Substitutions in a nanobody directed at a Kickxellaceae sulfur carrier

The target is a sulfur carrier required for molybdopterin biosynthesis in Kickxellaceae, and the sequence used may be one domain of the protein. The site combines a helical surface of charged and nonpolar residues with a neighboring strand and loop.

Target sequence: MVSVKVLYFASARDAAKNLEYETVTLSEDTGPRMTSVVDAITRRHPGLAAVLQTAAFSHNQVYCSGDDLEDIQVKDGDEIGIIPPVSGG

Starting nanobody (VHH): QVQLVESGGGLVQAGGSLRLSCAASGFTVSDHTMYWYRQAPGKEREWVAAIIVVFDSTRYADSVKGRFTISRDNAKNTVYLQMNSLKPEDTAVYYCNVPVDSDYDVIRYYWGQGTQVTVSA

Predicted structure:
């Protein structure tokens, strides 16, 4: 089993029932993909679908884009950040 | 219960084409991200393609980009992998795969039994 911690920032937290984070557990033994995690959190929190279209992502504090998610496999203890753009004041 | 059944594999000469099918039951293919993987003899299973629900998009491994196309037919609850310009390196057992979220906050991955693709020089 692989457990990852999803961190919700700004409007992502609003869309995720005000959770600061959520644990996602995967029973896959062949390198589960970050896109599986993203799909799961969207199913759990439908309001995230719009947020995710423009959000940045982090994997263990390393920035990545939505176009690169399919290349990323998660391992036990990983952290994934959902980082929407903030409006400029 | 979730089941995936792959078909359409076979022997084909290099440069040829095959279309693989993954018939799904126990869930609706339009509601779930789905993957194709492959495993060549003596190698680890590798990701090939994805059809991603949240982004309404498809993605491919670099080794197949431009040659393979993943698609779905919602009426038949089936996902396809169109493989063109096949190379001997594409020889593998091909698996479709679906992660399904459960009420226990656990994503379970389901696999088909696979279909053999053999590309001769």
């Amino acid at each position: 089993m692989v457990s990852v911690k999803v961190l919700y920032f700004a409007s992502a937290r609003d869309a995720a029932k005000n959770l600061e984070y959520e644990t996602v557990t995967l029973s896959e033994d062949t390198g589960p993909r970050m896109t599986s995690v993203v799909d799961a959190i969207t199913r759990r929190h439908p309001g995230l679908a719009a947020v995710l279209q423009t959000a940045a992502f982090s994997h263990n504090q390393v920035y990545c884009s939505g176009d690169d998610l399919e290349d990323i496999q998660v391992k036990d203890g990983d952290e994934i950040g959902i980082i929407p753009p903030v409006s400029g004041g | 219960q979730v089941q995936l059944v792959e078909s359409g594999g076979g022997l084909v000469q290099a440069g040829g084409s095959l279309r693989l099918s993954c018939a799904a039951s126990g869930f609706t293919v339009s509601d779930h991200t789905m993957y194709w993987y492959r495993q060549a003899p003596g190698k680890e299973r590798e990701w090939v393609a994805a059809i991603i629900v949240v982004f309404d998009s498809t993605r491919y491994a670099d080794s197949v980009k431009g040659r393979f196309t993943i698609s779905r037919d919602n009426a038949k609850n089936t996902v396809y992998l169109q493989m063109n310009s096949l190379k001997p390196e594409d020889t593998a057992v091909y698996y479709c795969n679906v992660p399904v979220d459960s009420d226990y906050d656990v994503i379970r991955y389901y696999w088909g039994q696979g279909t053999q693709v053999t590309v001769s020089a």

All structures are computer models, and the effects on binding are predicted from them, not measured. Residues are numbered sequentially along each chain, without an antibody numbering scheme.

Initially, the binder's CDR1 loop lies against target Thr35, Ser36, Asp39 and Arg43. CDR2 covers a nonpolar patch around target Val38 and Leu52 and reaches the acidic Asp67 and Glu70. CDR3 pairs with the target backbone at Thr25 and Ser27 and forms a salt bridge to target Arg44. Every substitution is in the binder, and each variant is compared with the working design, the best found up to that point.

(1) Val53 to Ile, in CDR2, is predicted to be harmless, with no clear gain. Both side chains only graze target Asp39, so the extra carbon appears to find little to do. The starting sequence remains the working design.

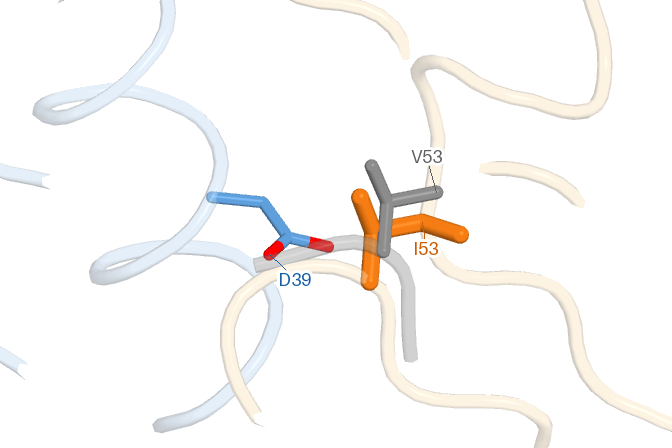
Val53 to Ile beside target Asp39, with the old side chain gray, the new one orange and target residues blue, as in all close-ups. Dashes in these pictures mark polar contacts in a single prediction; some don't hold up in repeat predictions, and the text doesn't count them.

(2) His32 to Tyr, in CDR1, is predicted to be helpful. Histidine brushes target Asp39 and Arg43, whereas tyrosine rests against Arg43. An aromatic ring can stack on arginine, which may offset the loss of salt bridges from binder Arg59 to target Asp67 and from binder Asp101 to target Arg44. Tyr32 enters the working design.

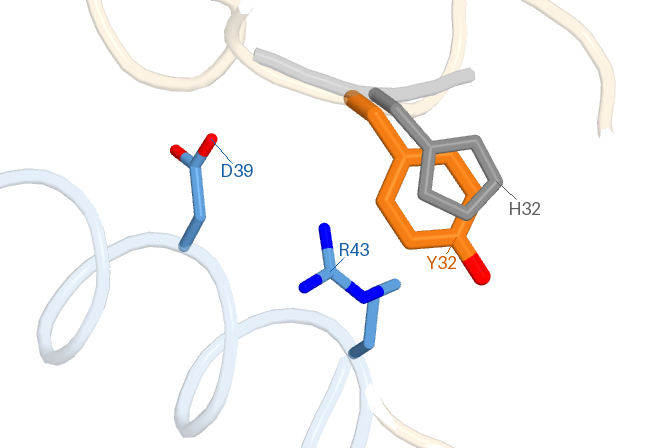
His32 to Tyr, with target Asp39 and Arg43.

(3) Tyr35 to Glu in CDR1 and Ile107 to His in CDR3 are together predicted to be very harmful, and no reliable complex emerges. In the working design, Tyr35 lies against target Arg33 and hydrogen-bonds to Thr35 and Ser36, while Ile107 fits among target Val24, Leu26 and Ala40. Losing the ring or placing a polar group in that nonpolar niche could each be responsible. Neither substitution is kept.

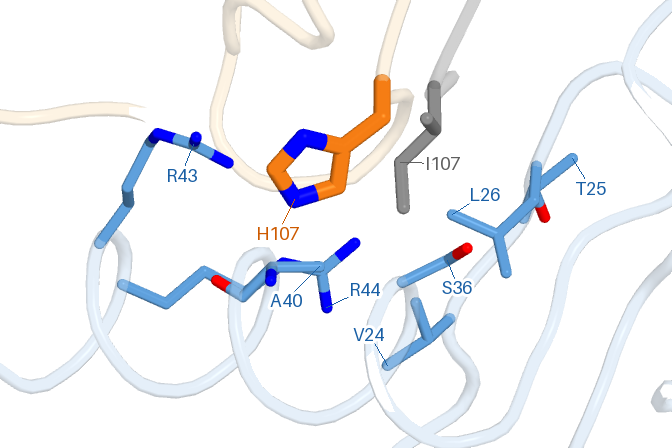
Ile107 to His, with target residues including Val24, Leu26 and Ala40.

(4) Ile107 to Val with Tyr109 to Phe, both in CDR3, is predicted to be very helpful. Valine keeps the backbone pairing with target Thr25 and Ser27 and the contact with Leu26, gives up Val24 and Ala40, and adds a hydrogen bond to Ser27. Phenylalanine, lacking the hydroxyl, loses the hydrogen bonds to target Arg33 and Ser36 and sits against Leu26, Glu28 and Ser36. The smaller pair may seat the loop better, although their contributions cannot be separated. Both are carried forward.

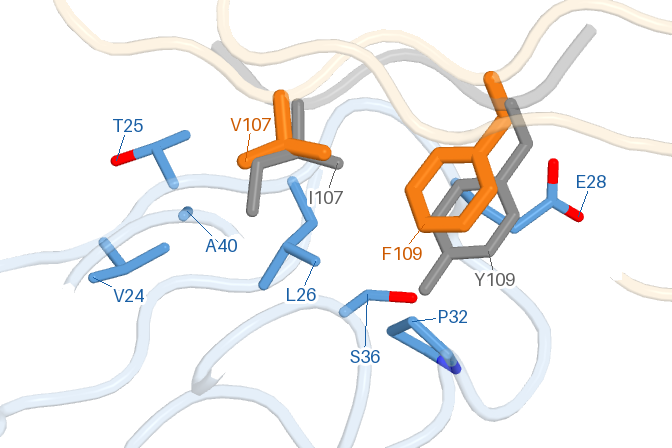
Ile107 to Val and Tyr109 to Phe, with target residues including Thr25, Leu26, Glu28 and Ser36.

(5) Tyr32 to Asn is predicted to be harmful. Asparagine only skims target Asp39 and Arg43, and CDR2 loses contacts with target Val38 and Glu70. The cost may lie in this wider shift more than in the missing ring. Tyr32 stays.

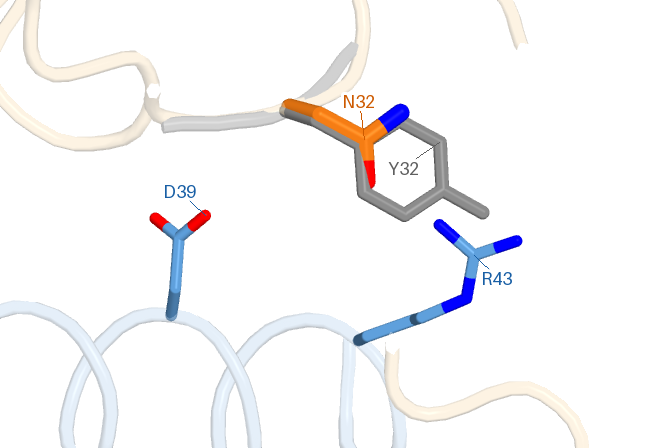
Tyr32 to Asn, with target Asp39 and Arg43.

(6) For Asp101 to Asn, in CDR3, the predicted effect is very harmful, and the model cannot place the binder with confidence. In the working design, aspartate touches target Ala40 and forms a salt bridge with Arg44. Asparagine is nearly the same size but neutral, which suggests that the charge matters. Asp101 is retained.

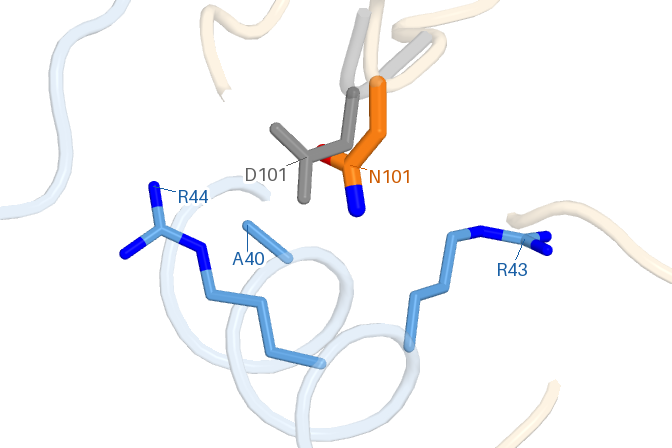
Asp101 to Asn, with target Ala40, Arg43 and Arg44.

(7) Ser57 to Lys, in CDR2, is predicted to be very harmful. Serine's hydrogen bond to target Glu70 gives way to a salt bridge with Asp67, while CDR1 loses contacts with target Arg33, Ser36 and Asp39. A positive charge suits this acidic patch in principle, but the long side chain may displace the binder. The variant is discarded.

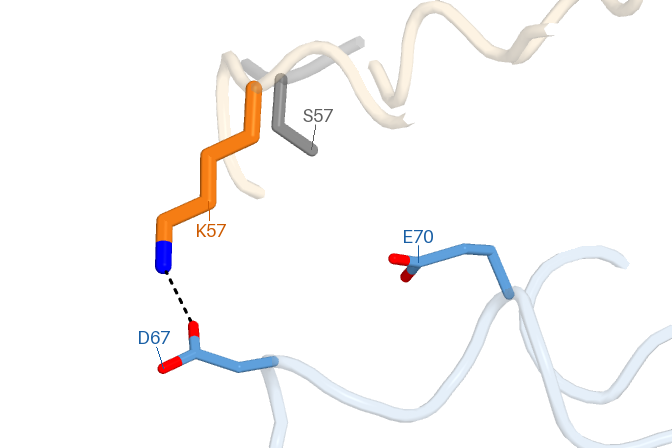
Ser57 to Lys, with target Asp67 and Glu70.

(8) Tyr32 to Ser is predicted to be harmless, performing about as well as the working design, which stays unchanged. Serine hardly reaches target Arg43, but binder Tyr104 now leans on that arginine and may compensate. A ring at position 32 thus seems dispensable, and the local contacts do not readily explain why serine fares better than asparagine.

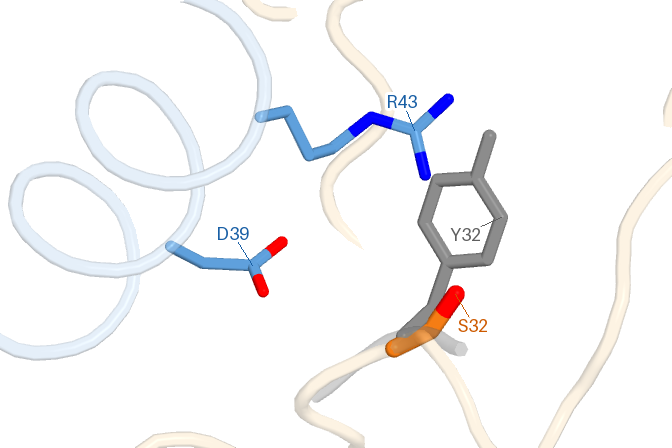
Tyr32 to Ser, with target Asp39 and Arg43.

(9) Combining Ser57 to Val with Asp101 to Glu is predicted to be harmful. Valine cannot hydrogen-bond to target Glu70 and makes no lasting contact, and binder Ile52 and Val54 also lose packing. Glutamate leaves target Ala40 but preserves the bridge to Arg44. The CDR2 disturbance is a plausible cause, though it is not isolated. The pair is not adopted.

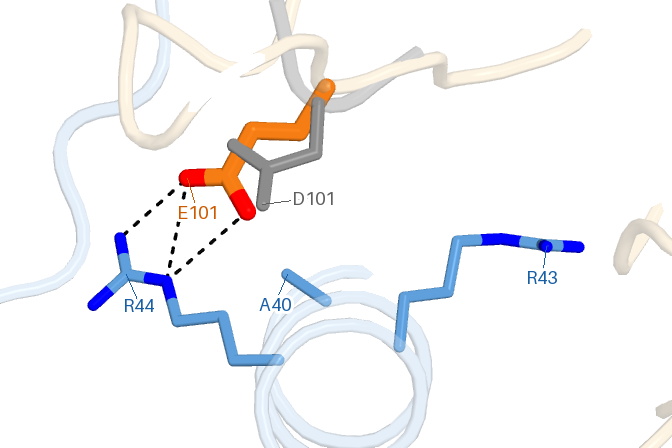
Asp101 to Glu, with target Ala40, Arg43 and Arg44.

(10) Thr33 to Asn in CDR1 with Asp101 to Trp is predicted to be very harmful, leaving no dependable binding geometry. Thr33 ordinarily hydrogen-bonds to target Asp39 through both backbone and side chain. Tryptophan replaces the charged partner of target Arg44 with a bulky neutral ring. Either change might suffice, and both are dropped.

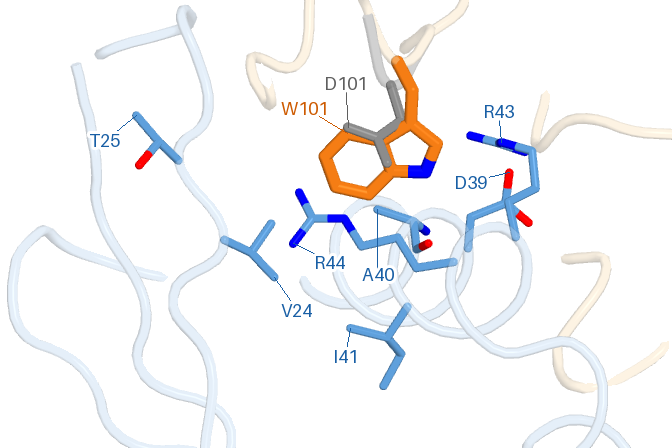
Asp101 to Trp, laid onto the earlier design's pose, with target residues including Ala40, Arg43 and Arg44.

(11) Phe55 to Tyr in CDR2 and Phe109 to Leu are jointly predicted to be very harmful. Phe55 contacts target Val38, Leu52, Leu69 and Glu70, of which tyrosine retains only Leu69, perhaps because its hydroxyl is poorly accommodated in a largely nonpolar patch. Leu109 holds target Leu26 and Glu28 but loses Ser36. The blame cannot be apportioned, and both phenylalanines remain.

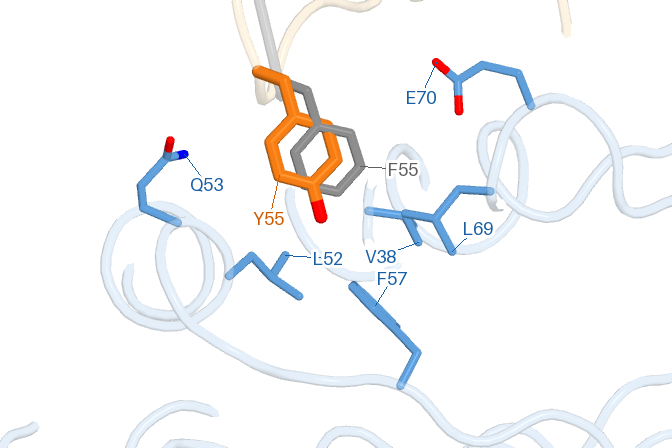
Phe55 to Tyr, with target residues including Val38, Leu52, Leu69 and Glu70.

(12) Val54 to Gln in CDR2 with Asp105 to Val in CDR3 is predicted to be harmful. Glutamine keeps target Val38 and Gln53, reaches Leu52 and hydrogen-bonds to the Ala49 backbone, but loses valine's packing on Thr42 and Ala49. Binder Phe55 also leaves target Leu52, possibly crowded out. Val105 gives up aspartate's packing and backbone hydrogen bond with target Arg44. Either substitution may contribute, and neither is kept.

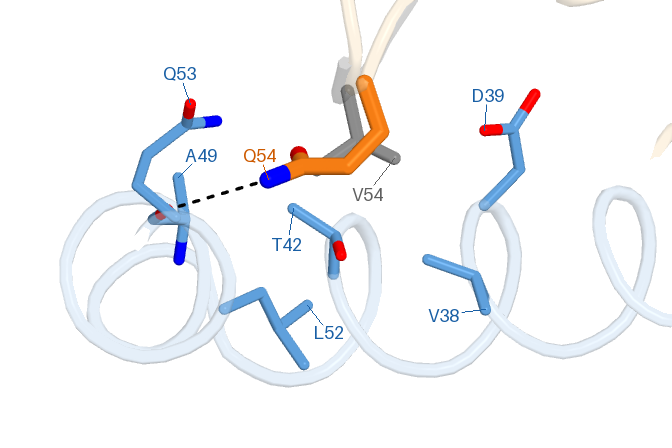
Val54 to Gln, with target residues including Val38, Thr42, Ala49 and Leu52.

(13) Ile52 to Tyr in CDR2 with Val106 to Gly in CDR3 is predicted to be very harmful, and the complex becomes uncertain. Ile52 normally lies against target Thr35 and Glu70, where tyrosine may be too large. Glycine removes the side chain that meets target Thr25 and could loosen the adjacent strand pairing. The working design stands.

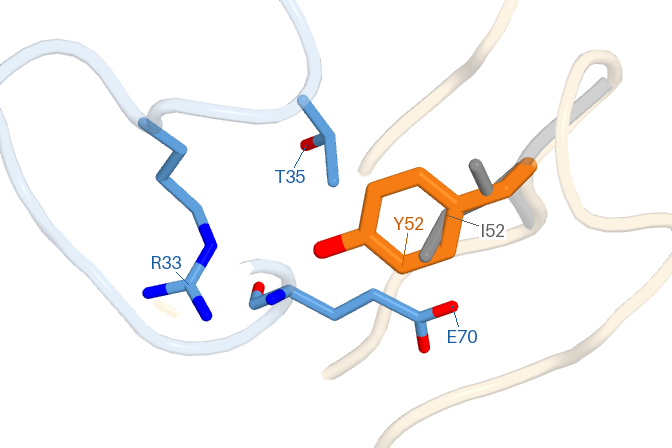
Ile52 to Tyr, laid onto the earlier design's pose, with target Arg33, Thr35 and Glu70.

(14) Tyr35 to Glu, now with Pro99 to Arg in CDR3, is predicted to be very harmful, with no trustworthy arrangement of the chains. Both original residues contact target Ser36, so two charges arrive where a ring and a compact, rigid residue sit. Glu35 also appears in variant 3, but neither variant isolates it. Both substitutions are rejected.

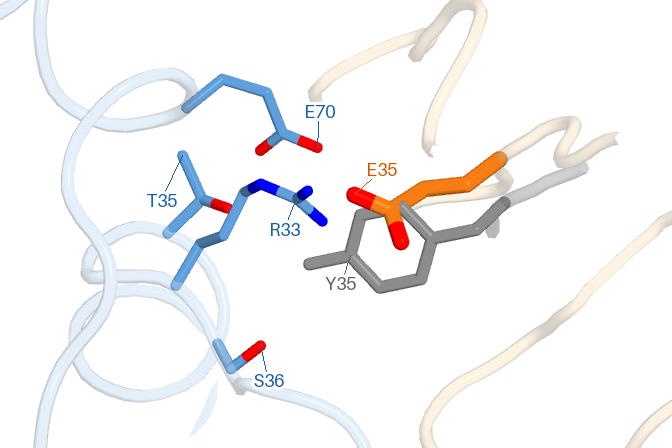
Tyr35 to Glu, with target Arg33, Thr35, Ser36 and Glu70.

(15) Asp101 to Glu with Asp105 to Gly is predicted to be helpful. Glutamate maintains the salt bridge to target Arg44 without touching Ala40, while glycine surrenders aspartate's hold on Arg44. The contacts do not explain the gain, although glycine might relax the loop. Both join the working design, and the result makes Val57 the likelier liability in variant 9.

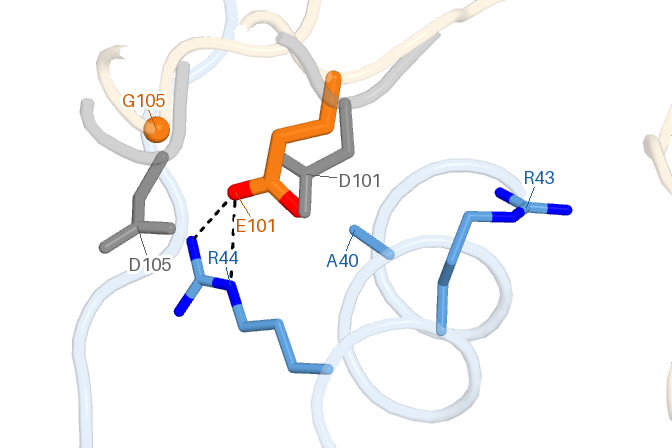
Asp101 to Glu and Asp105 to Gly, with target Ala40, Arg43 and Arg44.

(16) Val107 to Asn is predicted to be very harmful, yielding no credible complex. Valine rests on target Leu26 while its backbone pairs with Thr25 and Ser27. Asparagine is similar in size but polar, and less inclined to form a strand, so it may undermine both interactions. Val107 stays.

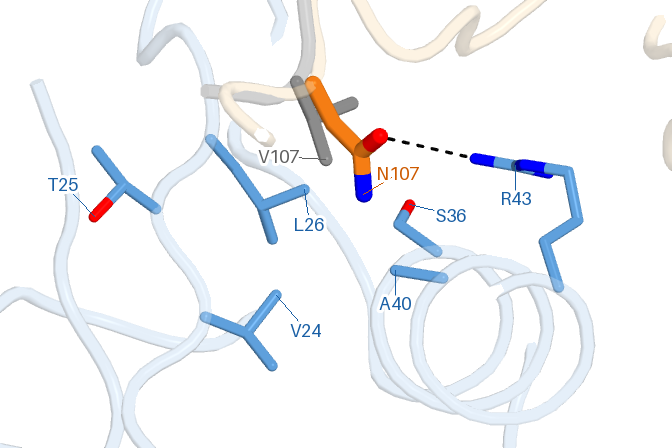
Val107 to Asn, with target residues including Val24, Thr25, Leu26 and Ala40.

(17) The predicted effect of Ser57 to His is very harmful. Histidine keeps the hydrogen bond to target Glu70 and also presses against it, while binder Val54 loses target Ala49. These modest changes do not account for the size of the drop. All the replacements tried here are larger than serine, hinting at limited room. Ser57 is retained.

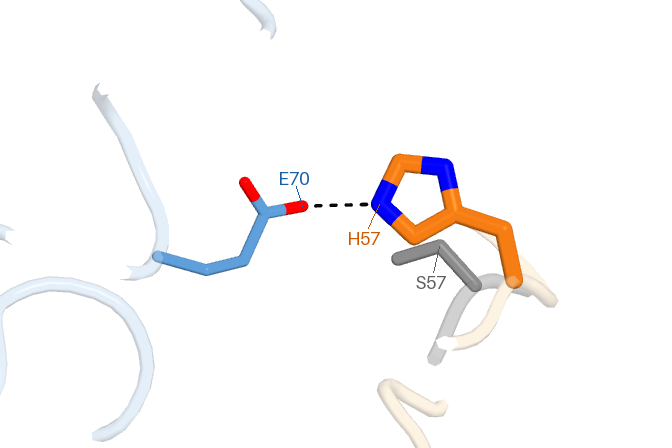
Ser57 to His, with target Glu70.

(18) Glu101 to Gly with Arg108 to His, both in CDR3, is predicted to be very harmful, and no convincing placement is found. Glycine removes the salt bridge to target Arg44, whereas Arg108 has only marginal contact with target Ser27. Given variant 6, the lost acid is the likelier cause. Neither substitution is carried forward.

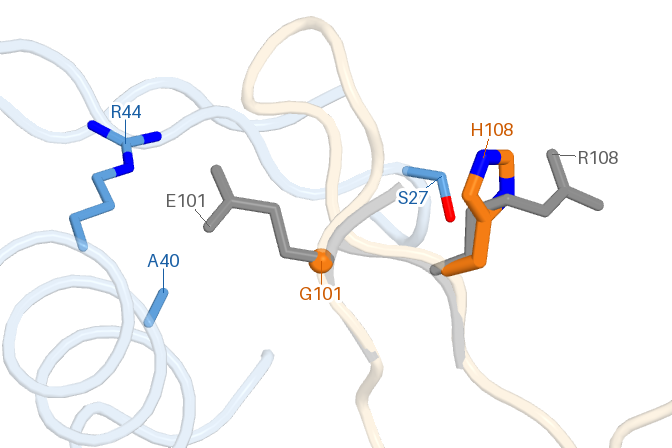
Glu101 to Gly and Arg108 to His, laid onto the earlier design's pose, with target Ser27, Ala40 and Arg44.

(19) Val107 to Phe is predicted to be very harmful, again without a reliable complex. Phenylalanine is nonpolar, but its ring is probably too bulky to sit by target Leu26 while the backbone pairs with Thr25 and Ser27. Val107 is kept.

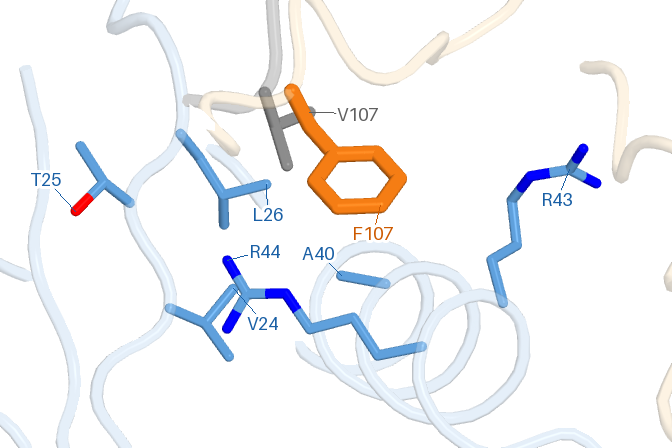
Val107 to Phe, with target residues including Val24, Thr25, Leu26 and Ala40.

The best design overall is variant 15, which differs from the start by Tyr32, Glu101, Gly105, Val107 and Phe109. It is predicted to bind far better than the starting nanobody, and its interface is modelled with confidence.

Final sequence: QVQLVESGGGLVQAGGSLRLSCAASGFTVSDYTMYWYRQAPGKEREWVAAIIVVFDSTRYADSVKGRFTISRDNAKNTVYLQMNSLKPEDTAVYYCNVPVESDYGVVRFYWGQGTQVTVSA

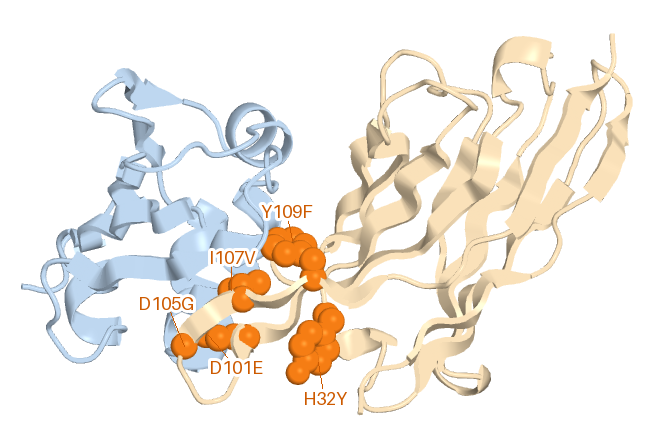
The final complex, with the target pale blue, the binder pale orange and side chains that differ from the start as orange spheres.

Against this target, the predictions favor a CDR3 that pairs with the backbone of target Thr25 and Ser27, with a compact, branched, nonpolar residue at binder position 107 and Phe109 beside it on target Leu26. They also favor an acid at binder position 101 facing target Arg44, and a small serine at 57 facing target Glu70. Binder Val54 and Phe55 cover the nonpolar patch around target Val38, while binder Thr33 and Tyr35 supply hydrogen bonds to target Asp39, Thr35 and Ser36, although these four were varied only in pairs with other substitutions. Binder position 32 accepts tyrosine or serine better than asparagine, 53 tolerates isoleucine, and 105 can do without a side chain alongside Glu101. The predictions argue against a neutral residue at 101, a polar or aromatic one at 107, and added bulk at 57, even when it brings a new salt bridge.